# Nanobody replacements against an unannotated Actinomycetota protein

The target was an unannotated protein from an Actinomycetota bacterium, possibly just one domain of it.

Target sequence: MASTSPTAVLTPSASATPSEQSTFTTGQGVEVIVNTTRAKSWLFVSDAQGRILFNGQLSQGASKVFTSDSRLDLKVGNAGGVDLLVNGKQIPALGLDSQVVSVSYGVDS

Starting nanobody, numbered sequentially along the chain: QVQLQESGGGLVQAGGSLRLSCAVSGISISAAYMYWYRQAPGKQRELVAIILTNGNIIYADSAKGRFTISRDNTKNTVYLQMDNLKPEDTAVYYCNALVNDRRYWGQGTQVTVSS

The predicted pose of the binder on its target:
């Protein structure tokens, strides 16, 4: 039988800092933009309630946005091929080509 | 100084159309992710549409098929064409620019859709 083992992943240090110049933020939620800048990638995205928001392949050059009131959990099949923007901040070097990476982002990311 | 100014809001009957404009100064919109958000009274601000620097466009589910985001780089202006408007589209609409990890907001324009 299939066994799912959620990885306990600490939120990366991508949270916004006081240096941001906005009086109207996106609110209390989290926003992740996925760009398959360098190569196609499989992507699995769910929210804090386990609701699947996306499960499929993104062709190179595609863009998708995900929002949640609390948390987004992402599994990226080709971390070297994608760039993530989390709450307005670019995530540096998510991973290597063909590397599978699981990450979670919350409202304070 | 970066400034964003929305216009084109107003009162419209259900089924009608409006075109919102966001005139931007201080940055080139071709170098920014340009967003439309909206916020109804008592509700959280929600995403409507994004046009990315490479021209890719993303719509929220509530906007798909009815709204169109576009830009005119020579006028440094972003547009939101809103068709088949419904009372639930009533909100203050905000444009927003994201560039170099910084967000800039306009003052908003009220859209009111009567039944």

All structures and binding outcomes here were predicted by computer, and none was measured in an experiment.

## p.Leu98Arg

With p.Leu98Arg in the nanobody's CDR3, computed binding went down sharply from the starting design. Leu98 had rested against target Leu85 and Gly88, a suitable setting for a hydrophobic side chain. The longer, charged arginine may not have fitted these surroundings, but the mutant could not be placed reliably on the target.

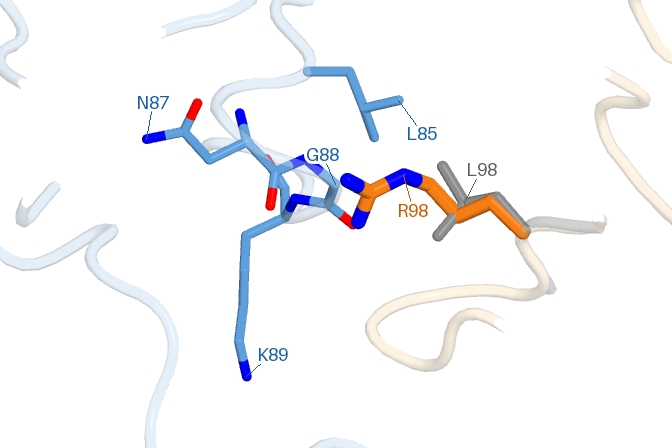
The p.Leu98Arg site near target Leu85, Asn87, Gly88 and Lys89, with the old side chain gray, the new one orange and target residues blue. Only one of the repeated predictions is pictured each time, with dashes for its possible hydrogen bonds; only those that persist from model to model count as bonds in the text.

## p.Asn100Asp and p.Asp101Arg

The CDR3 replacements p.Asn100Asp and p.Asp101Arg together ranked lower than the starting design. Neither residue at binder position 100 held a steady contact. Asp101 had grazed target Gly88, Lys89 and Gln90, whereas Arg101 brushed only Gly88. The nanobody also moved, and its Tyr33 lost a hydrogen bond to target Asn35, which may have contributed.

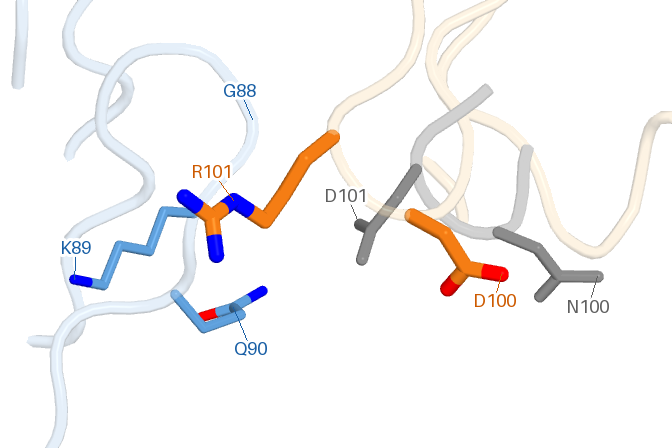
The p.Asn100Asp and p.Asp101Arg replacements with target Gly88, Lys89 and Gln90.

## p.Leu98Arg and p.Asn100Asp

Combining p.Leu98Arg with p.Asn100Asp gave a large predicted loss. In a shifted pose, Arg98 formed a salt bridge with target Glu31 and lay against Asn87, hydrogen bonding to its backbone, while Asp100 only skimmed Asn87 and Gly88. Binder Leu52 gained contact with target Ile33.

However, binder Tyr33 and Tyr37 lost their hydrogen bonds to target Asn35 and Glu31, and binder Leu47 left target Val65. An attractive new salt bridge was no guarantee of a better design.

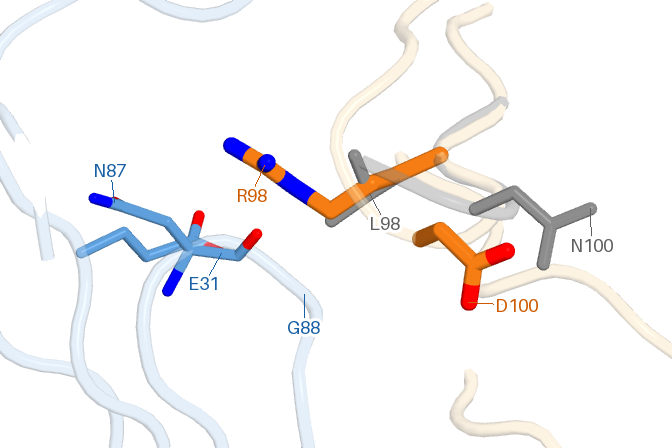
The p.Leu98Arg and p.Asn100Asp replacements with target Glu31, Asn87 and Gly88.

## p.Asn56Arg and p.Arg103Tyr

The mutant carrying p.Asn56Arg in CDR2 and p.Arg103Tyr in CDR3 was expected to be a much weaker binder. Asn56 had hydrogen bonded to target Ser63 and the Gly61 backbone, and Arg103 had formed a salt bridge with target Glu31. Tyrosine cannot supply that charge, and arginine is much longer than asparagine. No dependable binding arrangement emerged, and either replacement could have been responsible.

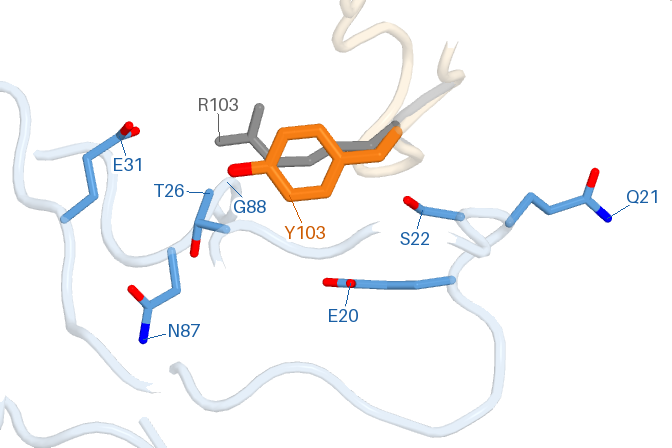
The p.Arg103Tyr site with nearby target residues, including Ser22, Thr26 and Glu31.

## p.Tyr33Leu and p.Leu98Arg

For p.Tyr33Leu in CDR1 together with p.Leu98Arg, the predicted effect was positive, and this mutant became the current lead. Binder Tyr33 had contacted target Ile33 and Leu85 and hydrogen bonded to Asn35; the smaller Leu33 kept just the hydrophobic contact with Leu85. Arg98 paired with target Glu31 and settled against Asn87, hydrogen bonding to its backbone.

As the nanobody repositioned, its Leu52 met target Ile33, while framework residues Tyr37, Arg45 and Leu47 gave up contacts with target Glu31, Phe24 and Val65, respectively. Since Arg98 had fared badly alongside Tyr33, the smaller neighbor plausibly allowed a fit in which the arginine paid off.

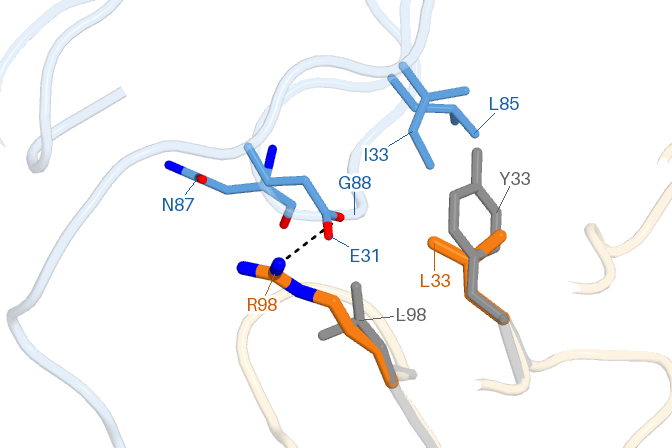
The p.Tyr33Leu and p.Leu98Arg replacements with target Glu31, Ile33, Leu85, Asn87 and Gly88.

## p.Tyr35Phe and p.Arg103Ile

Adding p.Tyr35Phe and p.Arg103Ile to the current lead sent computed binding far down. Both original residues had engaged target Glu31, Tyr35 through a hydrogen bond and close contact, and Arg103 through a salt bridge. The replacements removed the hydroxyl and the positive charge together. The modelled complex was too uncertain to interpret, but a carboxylate deprived of polar partners was a likely cause.

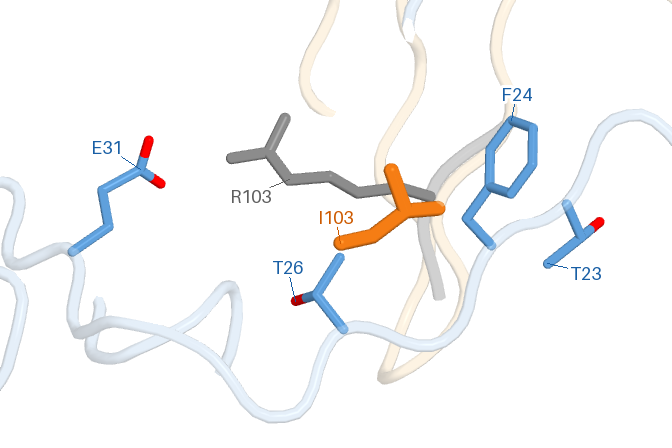
The p.Arg103Ile site with target Thr23, Phe24, Thr26 and Glu31.

## p.Ile58Phe and p.Arg98Gln

A large predicted loss followed p.Ile58Phe with p.Arg98Gln, again without a trustworthy model of the complex. Ile58 in CDR2 had lain along the target strand at Ser63, Lys64 and Val65, where a phenyl ring might have been too bulky. Glutamine can hydrogen bond, but cannot reproduce the Arg98 salt bridge to target Glu31. The two effects could not be separated.

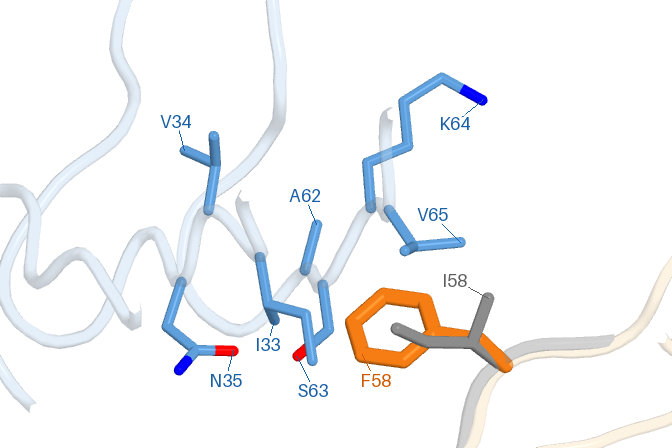
The p.Ile58Phe site with target residues including Ile33, Ser63, Lys64 and Val65.

## p.Leu33Gln and p.Leu52Tyr

The pair p.Leu33Gln and p.Leu52Tyr ranked far lower than the current lead. Binder Leu33 and Leu52 had covered target Leu85 and Ile33, respectively. A polar amide and a larger aromatic ring may have suited this aliphatic patch poorly, although the mutant's position on the target remained unresolved.

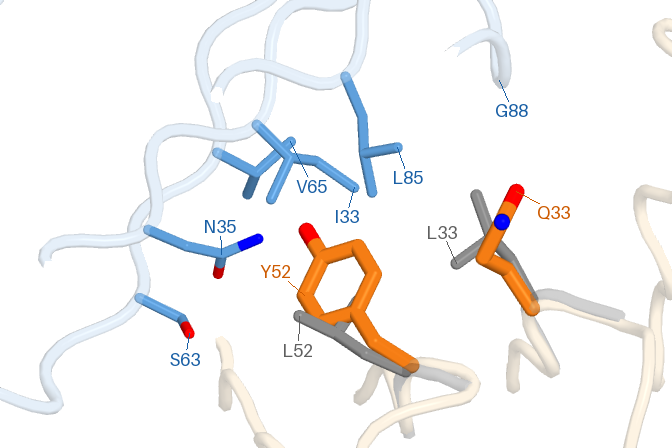
The p.Leu33Gln and p.Leu52Tyr sites with target residues including Ile33, Asn35 and Leu85.

## p.Arg98Leu

Reverting position 98 with p.Arg98Leu had a negative predicted effect. In an adjusted pose, leucine still sat against target Asn87 and Gly88, but offered neither the Glu31 salt bridge nor the hydrogen bond to the Asn87 backbone. This isolated the arginine's value: with Leu33 present it beat leucine, the opposite of the result with Tyr33.

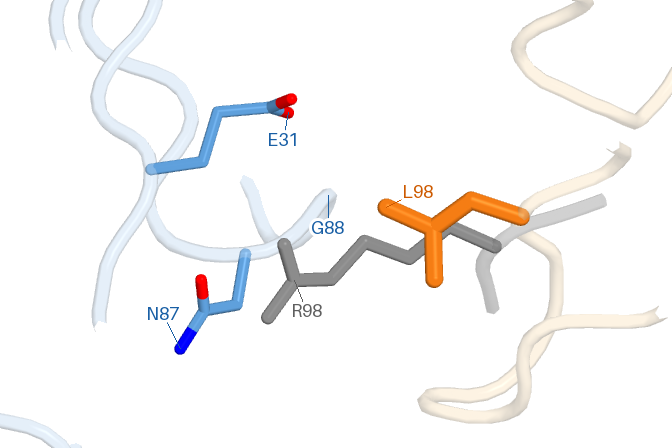
The p.Arg98Leu replacement with target Glu31, Asn87 and Gly88.

## p.Ile58Leu and p.Tyr104Val

With p.Ile58Leu and p.Tyr104Val, the nanobody was expected to be a far weaker binder. Leu58 touched the same target residues as isoleucine had, Ser63, Lys64 and Val65. In CDR3, Tyr104 had only grazed target Ser22, while Val104 rested against Thr23. The pose changed, but these contacts did not explain the drop.

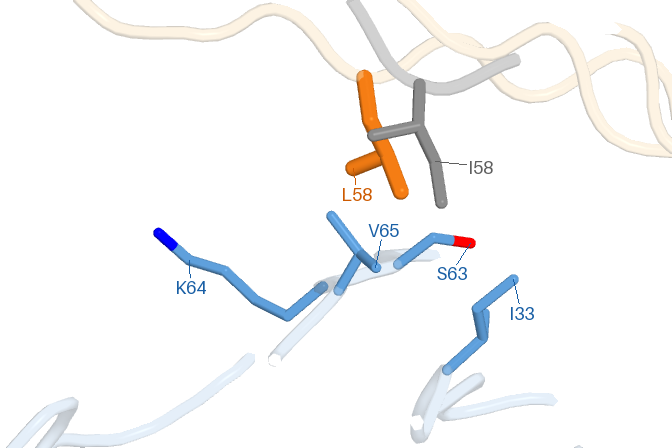
The p.Ile58Leu replacement with target Ile33, Ser63, Lys64 and Val65.

## p.Asn56Gly

Computed binding went down with p.Asn56Gly. The asparagine had hydrogen bonded to target Ser63, whereas glycine made no lasting contact and the nanobody shifted. Losing that small polar anchor probably mattered, and glycine may also have loosened CDR2.

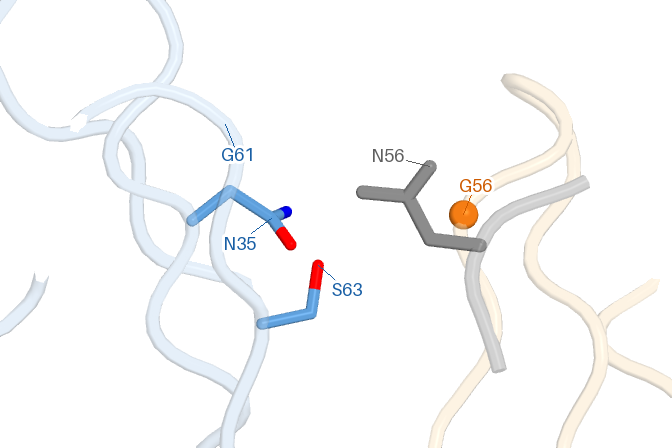
The p.Asn56Gly replacement with target Asn35, Gly61 and Ser63.

## p.Ile58Leu

On its own, p.Ile58Leu produced a large predicted loss, so it was sufficient to hurt the design without Val104. Leucine again lay along target Ser63, Lys64 and Val65 in an altered pose, leaving no missing contact to blame. Isoleucine branches closer to the backbone and favors extended strands, so its shape may have mattered more than hydrophobicity alone.

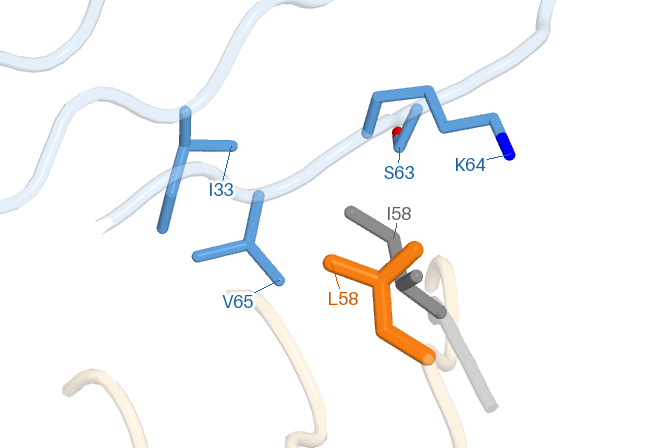
The single p.Ile58Leu replacement beside target Ile33, Ser63, Lys64 and Val65.

## p.Asn100Ser and p.Tyr104Leu

The mutant with p.Asn100Ser and p.Tyr104Leu ranked about level with the current lead, which was retained. Asn100 had brushed target Asn87 and Gly88, and Ser100 brushed only Asn87. Leu104 lost the tyrosine's faint contact with target Ser22. Although the pose moved, both positions appeared peripheral enough to tolerate these changes.

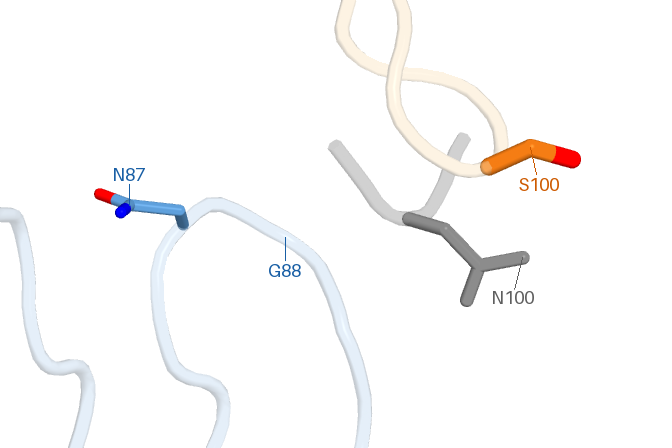
The p.Asn100Ser replacement with target Asn87 and Gly88.

## p.Asp101Arg

Introducing p.Asp101Arg alone brought a predicted gain, and this mutant became the current lead. Asp101 had made only glancing contact with target Asn87. With the nanobody repositioned, the longer arginine hydrogen bonded to the backbone of target Ser109, at the end of the modelled chain.

That bond, and perhaps the charge reversal near target Asp108, apparently outweighed an unfavorable approach to the positive Lys89. The same replacement had been part of a lower-ranking mutant earlier, but with Asp100 beside it and without Leu33 or Arg98.

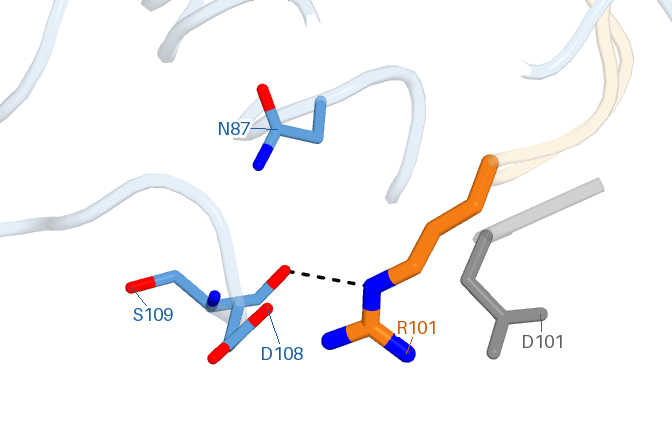
The p.Asp101Arg replacement with target Asn87, Asp108 and Ser109.

## p.Arg102Thr and p.Arg103Ile

The predicted effect of p.Arg102Thr plus p.Arg103Ile was negative. Binder position 102 had no stable target contact before or after. Position 103 traded its salt bridge with target Glu31 for slight contact with Thr25 and Thr26 as the pose changed. The lost ion pair was the likelier cause, though neither replacement was tested alone.

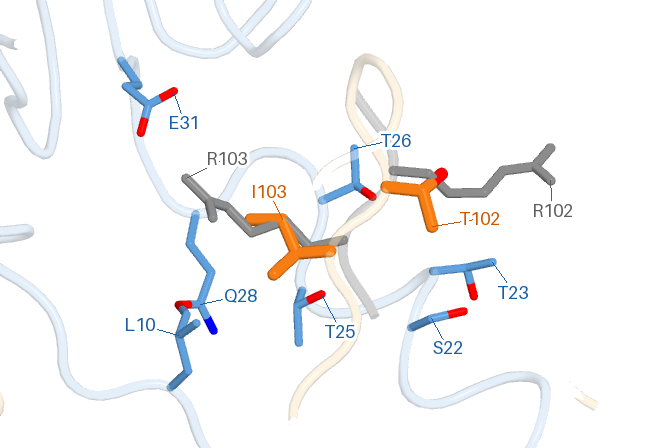
The p.Arg102Thr and p.Arg103Ile replacements with target residues including Thr25, Thr26 and Glu31.

## p.Leu33Ile

The isomer swap p.Leu33Ile ranked lower than the current lead. Leucine had sat firmly against target Leu85, whereas isoleucine only skimmed target Ile33, Leu85 and Gly88. The nanobody shifted, and its Arg98 lost the hydrogen bond to the target's Asn87 backbone. This supported the idea that binder positions 33 and 98 were coupled through their fit.

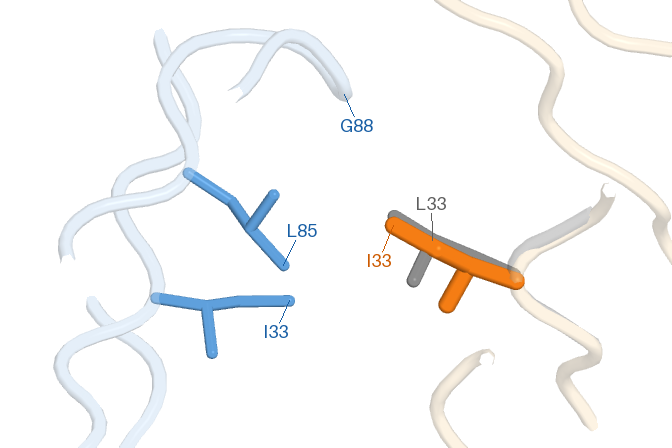
The binder's p.Leu33Ile replacement with target Ile33, Leu85 and Gly88.

## p.Leu33Phe

With p.Leu33Phe, computed binding went down steeply. The ring contacted target Gly88 as well as Leu85, but CDR2 paid a price in the new pose. Binder Asn56 lost its hydrogen bond to target Ser63, and binder Ile58 left target Lys64 while gaining contact with target Ile33. As with tyrosine, an aromatic ring at this position seemed too bulky alongside Arg98.

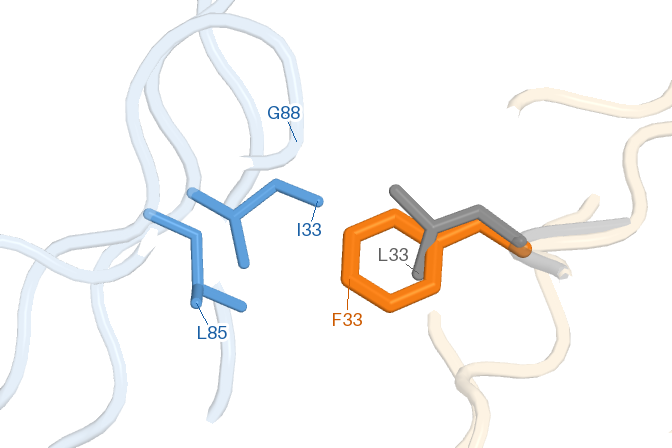
The binder's p.Leu33Phe replacement with target Ile33, Leu85 and Gly88.

## p.Tyr35Lys

The p.Tyr35Lys mutant was expected to be a much weaker binder. Lysine formed a salt bridge with target Glu31 in place of the tyrosine's hydrogen bond and close contact, but the pose moved and binder Arg103 lost its own bridge to that glutamate. With Arg98 also nearby, another positive charge probably competed for the same carboxylate while sacrificing the ring's packing.

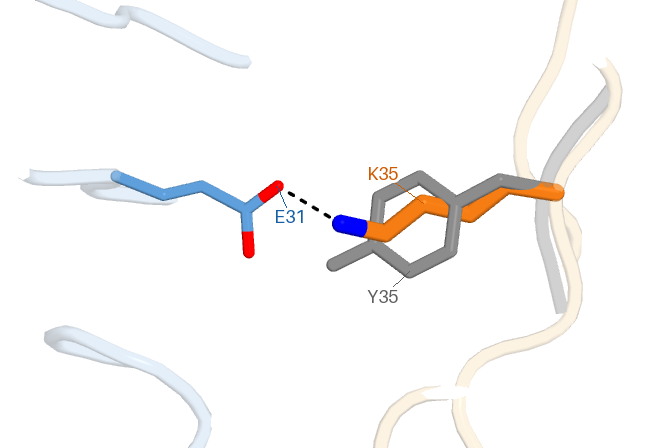
The p.Tyr35Lys replacement with target Glu31.

## p.Asn56Ile and p.Arg101Gly

Together, p.Asn56Ile and p.Arg101Gly ranked far lower than the current lead. Ile56 could not reproduce the hydrogen bonds to target Ser63 and the Gly61 backbone, and merely brushed Asn35 and Ser63. Gly101 gave up the bond to target Ser109 and only grazed Asn87 and Lys89.

In the rearranged complex, binder Leu52 reached target Leu85, but binder Leu33, Ile58 and Arg98 lost contact with target Leu85, Lys64 and Gly88, respectively. Removing polar anchors from both loops plausibly unsettled the whole interface, though each replacement's share was unknown.

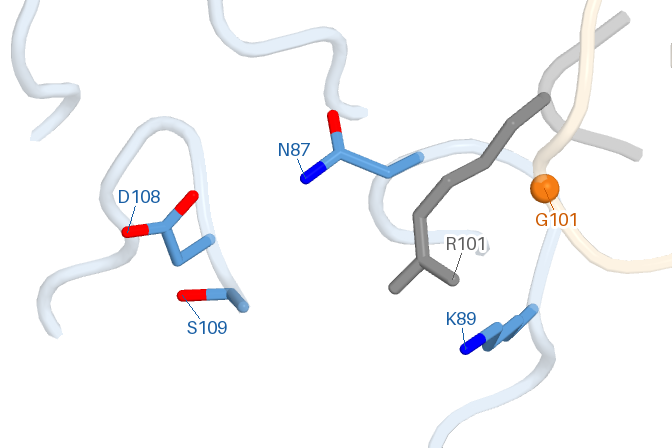
The p.Arg101Gly replacement with target Asn87, Lys89, Asp108 and Ser109.

## The design with p.Tyr33Leu, p.Leu98Arg and p.Asp101Arg

The best design overall carried p.Tyr33Leu, p.Leu98Arg and p.Asp101Arg. It ranked far higher than the starting nanobody, and its interface was predicted with confidence.

Final sequence: QVQLQESGGGLVQAGGSLRLSCAVSGISISAALMYWYRQAPGKQRELVAIILTNGNIIYADSAKGRFTISRDNTKNTVYLQMDNLKPEDTAVYYCNARVNRRRYWGQGTQVTVSS

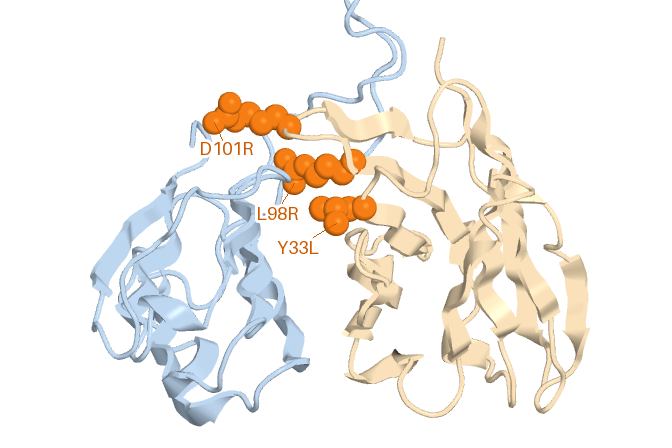
The whole final complex, with the target pale blue, the binder pale orange and the side chains that differ from the start as orange spheres.

## What the predictions favored against this target

The predictions favored surrounding target Glu31 with a neutral, hydrogen-bonding tyrosine at binder position 35 and arginines at 98 and 103. Arg98 also engaged target Asn87 and Gly88, but helped only in the company of Leu33. Arginine at 101 added a bond to target Ser109, a contact that could differ if the natural protein continues beyond that residue.

The hydrophobic surface was best matched by aliphatic side chains: binder Leu33 against target Leu85, Leu52 against target Ile33, Ile50 against target Val65, and Ile58 along target Ser63 to Val65. Beside these, asparagine at binder position 56 supplied hydrogen bonds to target Gly61 and Ser63. Framework Gln44 and Arg45 touched target Thr7 and Leu10, although they, like Ile50, were never varied. Binder positions 100 and 104 accepted serine and leucine together with little predicted change.

The predictions argued against an aromatic ring at binder position 33 alongside Arg98, against lysine at 35, and against stripping polar groups from 56, 98 or 103. They also discouraged treating leucine and isoleucine as interchangeable, since position 33 preferred leucine and position 58 strongly preferred isoleucine.